# Designing a minibinder against a TetR family regulator

Our target was a TetR family transcriptional regulator from Pseudomonadota.

Target sequence: MTSTPSTTSQTTSRPPRQRRHKERAREASIERILDAAEQLFAEFGYHGVTLKDVAKKVGVSSTLLHYHFSGKESIYEAVWARKAPISSRNRLAAMRRYAEEVGDDVTVEGALRAWIDTDLNAQIEQEEYWSAFGRIAAQANSSVGWGAEKMTNYFNPVVLALIDLLKKAMPDTDEERIFWGYHFVSGAMTHNMARTGRLDELSHGLCSSGDFEAIRQHMGTFMAAGFKAICEGTEAASSKSG

Starting binder sequence: LEEEIKKITEDYEKMMKMIYDDEMEHLKEKAKEPLSEDVKKQVKNALALHADLYILATYDYLDAIDEVLAQ

This is the structural model for those sequences.
């Protein structure tokens, strides 16, 4: 629902076919620009990319990019607006389904897997579509300023839903420990989405930071054990285990 | 009325020329590169983008004319 008249697209008196033609051309041109920009932001970070870099990669002048975008910031906003809601909605839906399935039997590992497995599955099943955006989100979650703002704007409901499930799984744990546990879990996920290649080098190819099947296999169990250890590190969490 | 329509049409013609010149410059630059599947893909993508900009500029022109005629 919108009440902002100055930025709201107006319906013209044109035939419906012509309106659809214009909108498809707009969507297609924007899609090409965002595909190029997404790859550049993933590779070089927000600050490492210029508008001219985007223009060169997509094959137009910077002047013509301004047909759609006022600058680098508006392109970055559009990169997020295109993909973040898909991830956010799918993760919320997955956590709702888990909560309905298990009722009072919520576990830490079950909650963490419900929270992240849809994104891990997307990385496995649609790597070309999701890998660059995953790296952008990892950068944002590791930074201050408006990068961190993007995480807040698109994913706070996802985080709050996870916190609620974790509280149900560990009902005797104080809130401070729940937030610290989440903080470390979030760090593990962020690092995996970054696809740094460091693991590949360290292991001489035995492991790959791009092997999201292996990440899905190991990460949930690791995070659940670590989360429970934080909750049980002193006497405050003595009665719970997931 | 006539002056307003003339100005809108001139702005449209300038935009179309800008898109054309930009497209030709990109093609000239790509013609200097060795032909490869990457170069072919880049050219096809840029041509498709320029085609979409032509379409958008044309509809923007028609919308501007409609606005003037609705006064």
């Amino acid at each position: 629902m919108t009440s902002t008249p100055s930025t709201t697209s107006q319906t013209t008196s044109r035939p419906p076919r012509q309106r659809r033609h214009k909108e498809r051309a707009r969507e297609a041109s924007i899609e090409r620009i965002l595909d190029a920009a997404e790859q550049l932001f993933a590779e070089f970070g927000y600050h490492g990319v210029t508008l001219k870099d985007v223009a060169k990669k997509v094959g137009v002048s910077s002047t013509l990019l301004h047909y759609h975008f006022s600058g680098k910031e508006s392109i970055y906003e559009a990169v997020w607006a295109r993909k973040a809601p898909i991830s956010s909605r799918n993760r919320l839906a997955a956590m709702r389904r888990y909560a309905e399935e298990v009722g009072d039997d919520v576990t830490v590992e079950g909650a963490l897997r419900a929270w992240i497995d849809t994104d891990l599955n997307a990385q496995i099943e649609q790597e070309e579509y999701w890998s660059a955006f995953g790296r952008i989100a990892a950068q944002a979650n590791s930074s201050v300023g408006w990068g961190a703002e993007k995480m807040t704007n698109y994913f706070n409901p996802v985080v709050l839903a996870l916190i609620d499930l974790l509280k149900k799984a560990m009902p005797d744990t104080d809130e401070e420990r729940i937030f610290w546990g989440y903080h470390f879990v979030s760090g593990a996920m962020t690092h995996n989405m970054a696809r740094t290649g460091r693991l590949d080098e360290l292991s001489h190819g035995l492991c790959s930071s791009g092997d999201f099947e292996a990440i899905r296999q190991h990460m949930g169990t690791f995070m659940a054990a670590g989360f429970k250890a934080i909750c049980e590190g002193t006497e405050a969490a003595s009665s719970k285990s997931g | 009325l006539e002056e307003e329509i003339k100005k809108i049409t001139e702005d449209y013609e300038k935009m179309m020329k800008m898109i054309y010149d930009d497209e030709m410059e990109h093609l000239k630059e790509k013609a200097k590169e060795p032909l490869s599947e990457d170069v072919k893909k880049q050219v096809k993508n840029a041509l498709a983008l320029h085609a979409d900009l032509y379409i958008l500029a044309t509809y923007d022109y028609l919308d501007a004319i409609d606005e003037v005629l609705a006064q």

Every structure and outcome here was computed, by predicting the complex and assessing its interface, and none was measured.

## The binder's second helix

We began with N45->E/D52->V/L56->T/L62->G. In the starting binder, our first baseline, N45 hydrogen-bonded to target R32, D52 rested on target A25, and L62 met target R14. Binder L56 nestled among the target's K22, A25, R26 and Y67. Predicted affinity fell sharply, and the binder could no longer be placed reliably. Shrinking a well-surrounded leucine and putting flexible glycine into a helix were both plausible causes.

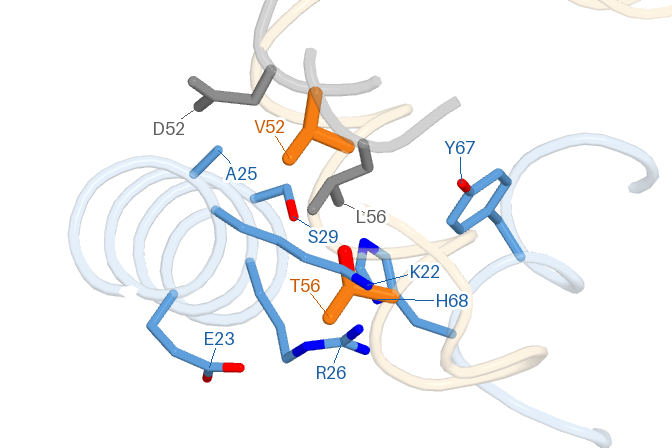
Binder mutations L56->T/D52->V, overlaid on the earlier pose near target A25, R26 and Y67, with old side chains gray, new ones orange and target residues blue. Here and below, any dashes link polar atoms that lie close in one sampled model; the text follows the consensus of the predictions, so the two can differ.

The second trial was N45->E/Y59->L. Besides the bond to target R32, this involved a tyrosine that lay along target Q18, H21 and K22 and hydrogen-bonded to that histidine. The variant underperformed badly in silico. Binder E45 only grazed target R32, and L59 reached just target K22. Both positions had given up a hydrogen bond, and the leucine was probably too small to cover the ring's footprint.

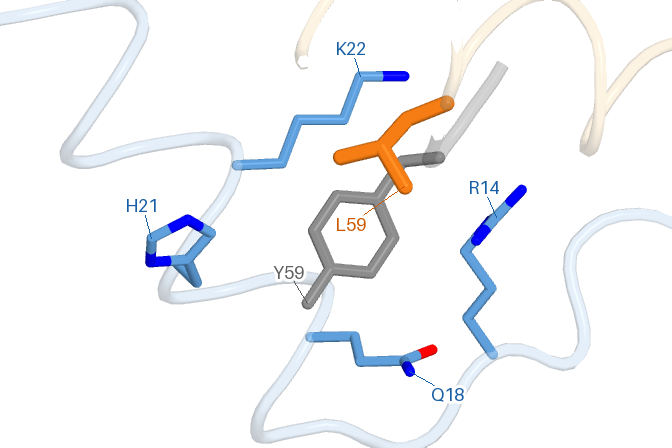
Binder mutation Y59->L beside target Q18, H21 and K22.

Next came N45->S/D52->A/L56->R/D66->E, which revisited the contacts around target R32, A25 and Y67 and altered the aspartate that formed a salt bridge with target R14. This set was predicted to impair binding severely. No trustworthy pose emerged, although we might suspect that an arginine at binder position 56 was repelled by the target's positively charged K22 and R26.

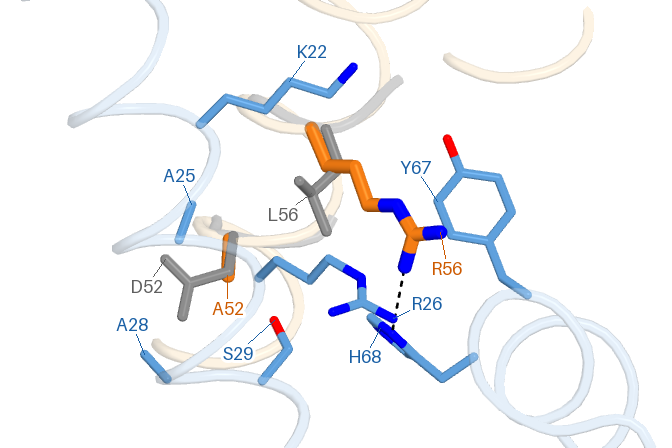
Binder mutations L56->R/D52->A with target K22, A25, R26 and Y67.

## Around the target's L64 and Y67

In the fourth trial, the mutations were H26->Y/L53->F. Binder H26 had rested on target G59, and binder L53 on target L64 and Y67. The modelled interaction got stronger, and this became the baseline. Y26 kept the same partner, while F53 also reached target H68. The larger ring may have filled this partly aromatic patch better, even though backbone hydrogen bonds to target Y67 disappeared, but neither mutation was tested alone.

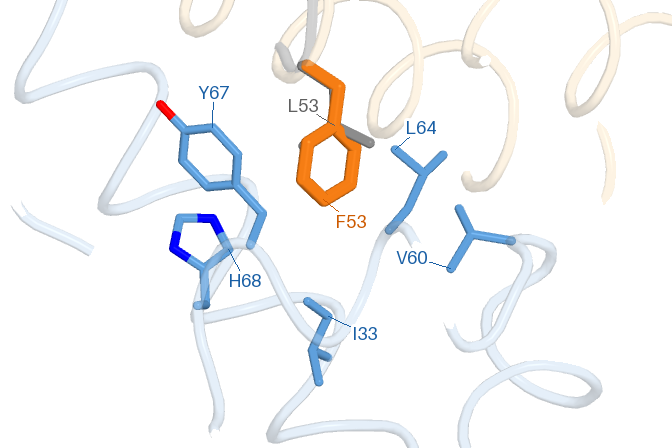
Binder mutation L53->F among target L64, Y67 and H68.

On that baseline came A46->G/A48->V/D52->P/L62->F. The original residues had, respectively, touched target G59, brushed R32, leaned on A25 and made a backbone hydrogen bond to R14. Predicted affinity dropped steeply, leaving no dependable pose to inspect. Proline lacks the backbone hydrogen that a helix relies on, and glycine adds flexibility, so damage to the binder's second helix seemed likely.

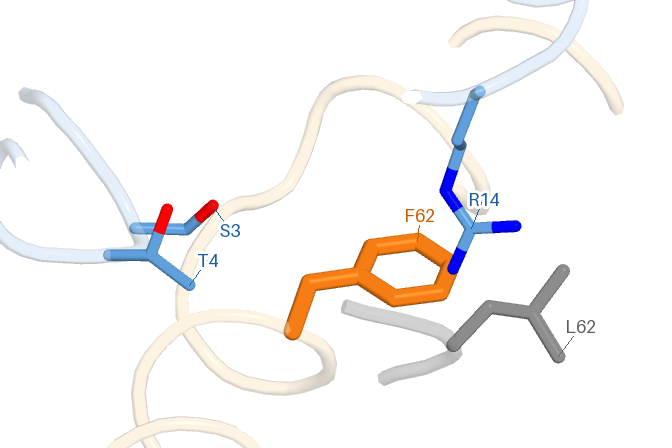
Binder mutation L62->F, superimposed on the earlier pose, near target S3, T4 and R14.

What about I19->V/D60->E? Binder I19 had only skimmed target L64, while D60 had formed a salt bridge with target K22 and a hydrogen bond to target Y67. The pair was expected to hurt binding greatly. V19 now sat against target L64, and E60 bridged to target K22 and R26 but lacked the bond to Y67. Binder I55 also slipped off target H21. Perhaps the shorter acid had the better geometry, though the contacts hardly explained so large a loss.

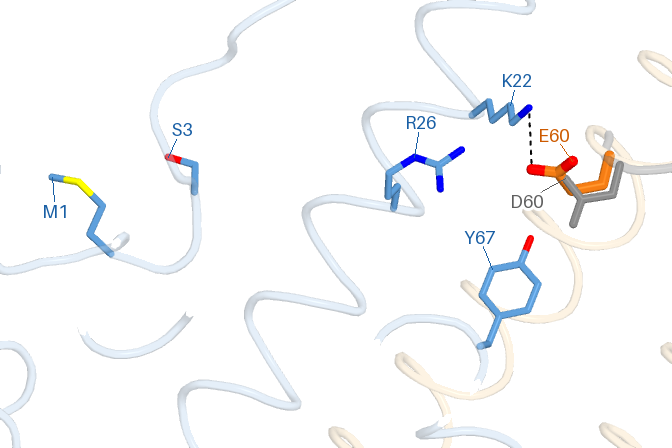
Binder mutation D60->E next to target K22, R26 and Y67.

The seventh trial, M15->F/M18->L, replaced methionines on the binder's first helix, where M15 touched target Y67 and M18 touched target T63. This variant outperformed the baseline in silico and took its place. Each new side chain kept its predecessor's partner and added target L64. Phenylalanine and leucine are less flexible than methionine, and together they may have made a firmer hydrophobic cover for that leucine.

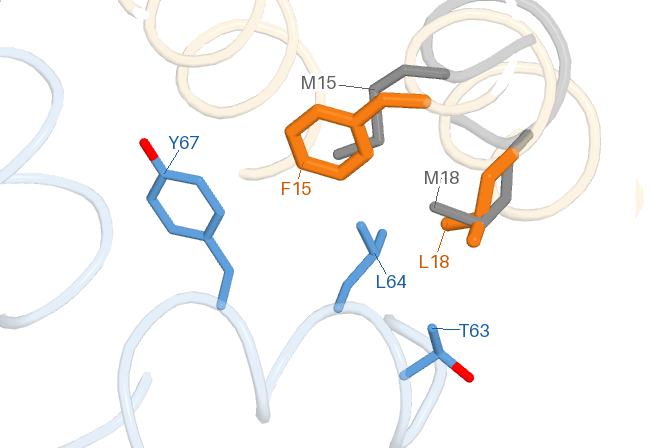
Binder mutations M15->F/M18->L against target T63, L64 and Y67.

Then we had D52->V/F53->S, changing the aspartate beside target A25 and the ring that lay on target L64, Y67 and H68. The modelled interaction got much weaker. V52 added contact with target S29, and S53 hydrogen-bonded to target H68, but its packing shrank to L64 alone. Binder L18 and D22 also lost their hold on that leucine. A new polar bond apparently could not make up for the lost hydrophobic packing.

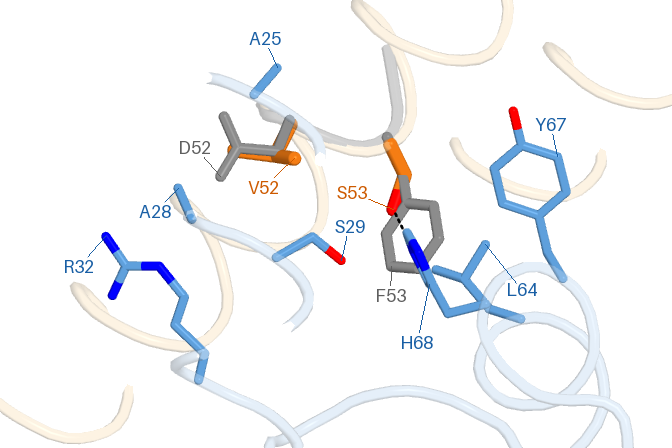
Binder mutations D52->V/F53->S with target A25, S29, L64, Y67 and H68.

## Along the target's H21 to R26

The ninth trial was Y12->F/I55->E. Binder Y12 had no lasting contact with the target, whereas I55 lay against target H21 and A25. Predicted affinity was essentially unchanged, so the baseline stayed. E55 still touched target A25 and formed a salt bridge with target R24, but target H21 lost both that packing partner and its hydrogen bond from binder Y59. The gains and losses may simply have cancelled.

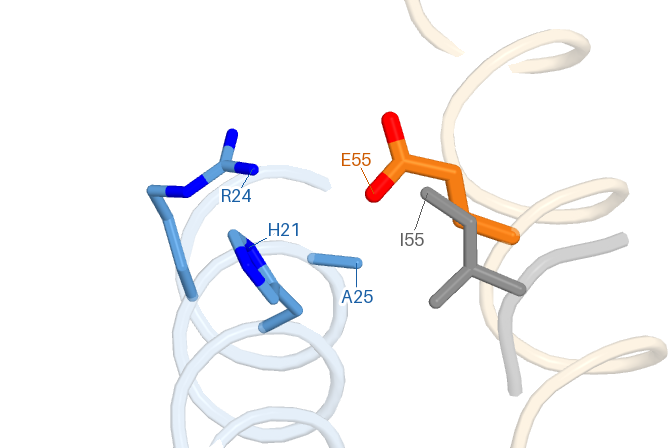
Binder mutation I55->E near target H21, R24 and A25.

Next was Y26->F/I55->V/L56->H/I65->T. Binder Y26 had touched target G59, I55 had met target H21 and A25, and L56 had sat among target A25, R26 and Y67. I65 had no regular partner. The combination underperformed by a wide margin in silico. F26 kept its contact, but V55 lost target H21, and H56 left target A25 while touching K22 and hydrogen-bonding to Y67. Thinner nonpolar coverage of this target helix was a reasonable explanation.

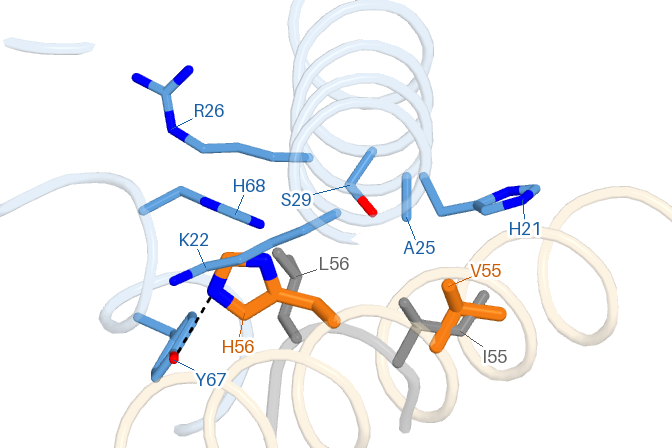
Binder mutations I55->V/L56->H facing target H21, K22, A25, R26 and Y67.

With L56->D/Y59->Q, that same leucine changed along with the tyrosine spanning target Q18, H21 and K22. These mutations were predicted to impair binding heavily. D56 hydrogen-bonded to target S29, H68 and the backbone of R26, while Q59 retained only target K22. Binder D63 also lost its salt bridge to target R14. Burying a charge means stripping away its water, and the new bonds probably could not repay both that cost and the missing ring.

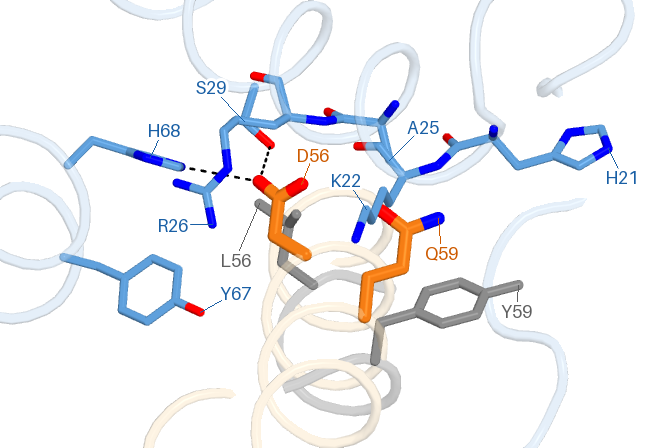
Binder mutations L56->D/Y59->Q with target H21, K22, R26, S29 and H68.

## From the target's R32 across to R14

The twelfth trial combined E4->K/L18->K/D52->E/F53->L. Binder E4 had no steady partner, L18 covered target T63 and L64, D52 touched target A25, and F53 met target L64, Y67 and H68. Predicted affinity fell. E52 extended to target A28, S29 and R32, forming a salt bridge with the arginine, but L53 lost target H68, and K18 brought a charge near target L64. Poorer hydrophobic packing may have outweighed the added contacts.

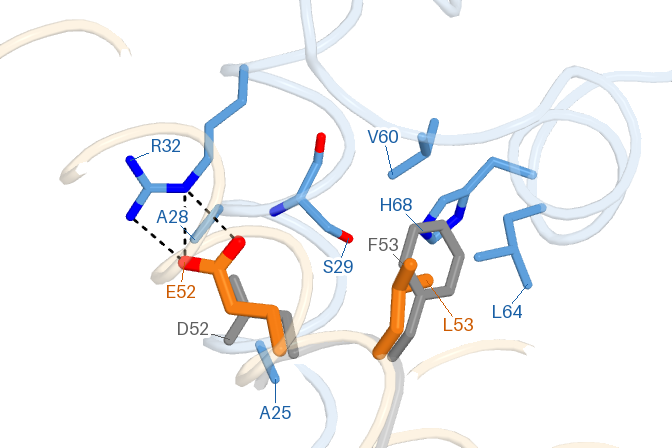
Binder mutations D52->E/F53->L among target A25, S29, R32, L64 and H68.

Then came L1->N/E13->K/M24->Q/D52->E. Of these binder residues, only D52 had consistently touched the target, at A25. This set was predicted to improve binding and was carried forward as the baseline. E52 again lay along target A25, A28, S29 and R32, with a hydrogen bond to the S29 backbone and a salt bridge to R32. The other new residues found no stable partners. Glutamate's extra reach was therefore the likeliest explanation, though indirect effects from its companions remained possible.

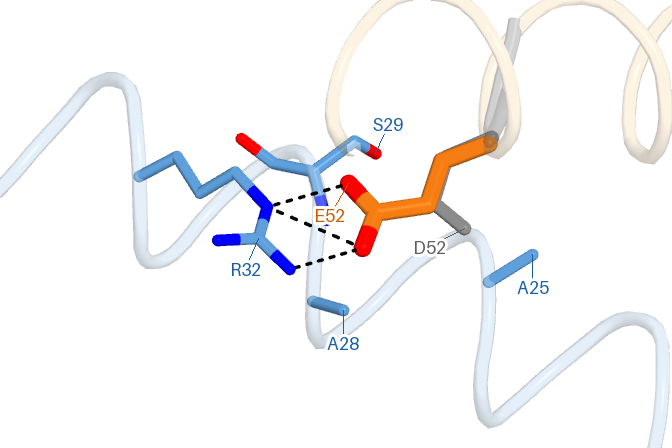
Binder mutation D52->E alongside target A25, A28, S29 and R32.

The fourteenth trial was F15->D/A48->Y/D63->S/D66->T. Binder F15 had covered target L64 and Y67, and A48 had just brushed target R32. D63 had formed salt bridges with target R14 and K22, and D66 with R14. The modelled interaction weakened. Y48 settled against target R32, but D15, S63 and T66 all lost steady contact with the target. The tyrosine presumably could not replace the missing hydrophobic cover and charge pairs.

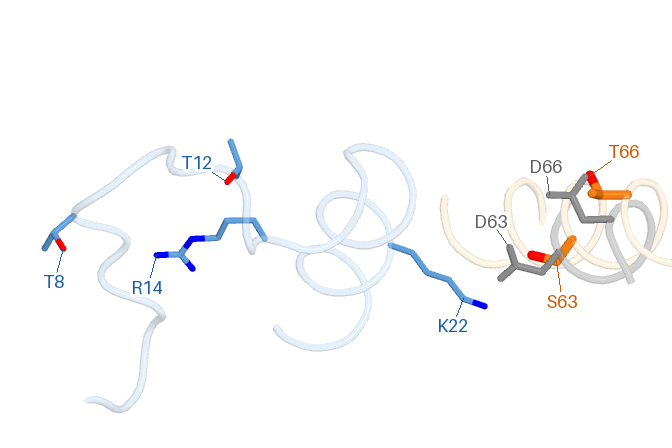
Binder mutations D63->S/D66->T near target R14 and K22.

After that we had F53->L/D60->P, altering the ring on target L64, Y67 and H68 and the aspartate that held target K22 and Y67. Predicted affinity plunged, and the binder's placement became uncertain. Leucine at binder position 53 had been compatible with a defined pose in earlier designs, so suspicion fell mainly on the proline, which removed a charge and probably distorted the helix.

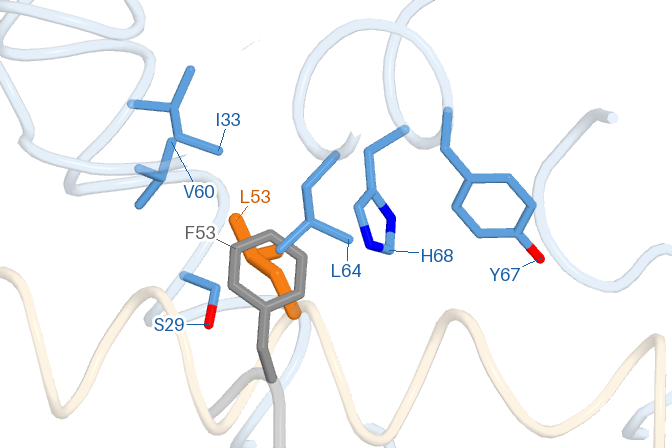
Binder mutation F53->L beside target L64, Y67 and H68.

The sixteenth trial was A48->E/D66->E. Binder A48 had made only glancing contact with target R32, and D66 had paired with target R14. The variant performed about the same in silico, and the baseline was kept. E48 gained a salt bridge to target R32, and E66 preserved the one to target R14. With binder N45 and E52 already engaging R32, another partner may have had little to add.

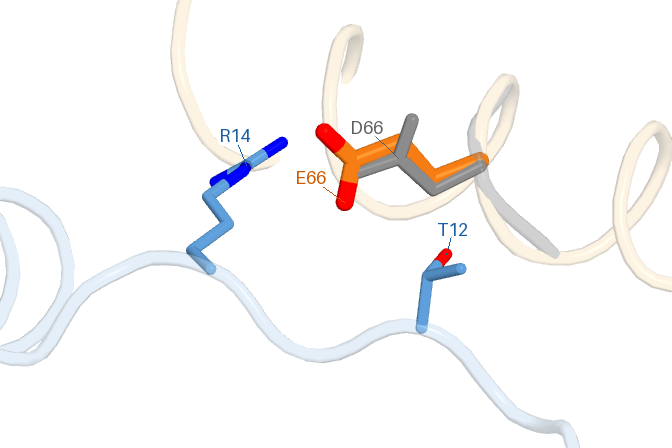
Binder mutation D66->E with target T12 and R14.

## The interface as a whole

The best design overall was the one from the thirteenth trial, carrying L1->N/E13->K/M15->F/M18->L/M24->Q/H26->Y/D52->E/L53->F. It far outperformed the starting binder in silico, and its interface was predicted with confidence.

Final binder sequence: NEEEIKKITEDYKKFMKLIYDDEQEYLKEKAKEPLSEDVKKQVKNALALHAEFYILATYDYLDAIDEVLAQ

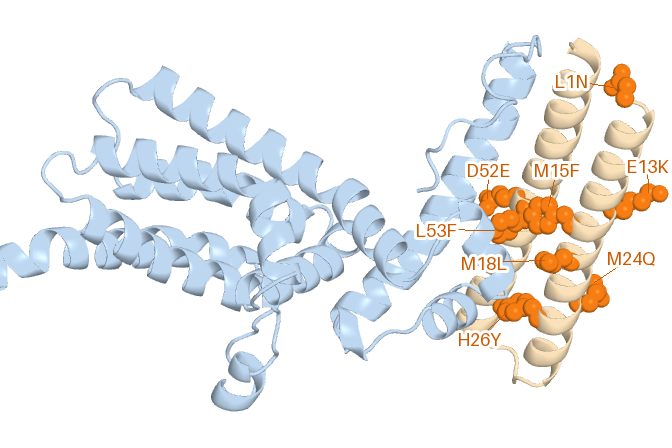
The whole final complex, with the target pale blue, the binder pale orange and side chains that differ from the start as orange spheres.

So what did this target want? Because mutations always came in groups, the lessons for single positions remained inferences. The predictions favored hydrophobic side chains over the target's L64 and Y67 patch, supplied by binder F15, L18 and F53, with the last reaching target H68. They also favored keeping nonpolar L56 against target A25, R26 and Y67, and aromatic Y59 along target Q18, H21 and K22. Binder D22, L49 and H50 met the region around target V60 but were never varied.

Around that core, the predictions favored acids of suitable length facing the target's positive charges: glutamate at binder position 52 for R32, aspartate at 60 for K22, and acids at 63 and 66 for R14, with either length apparently tolerated at 66. Variants with extra salt bridges from binder positions 48 or 55 brought no clear predicted gain.

The predictions disfavored designs that put proline or glycine into the binder's second helix, or that traded the large side chains at positions 15, 53, 56 and 59 for smaller, polar or charged ones, even when new hydrogen bonds formed.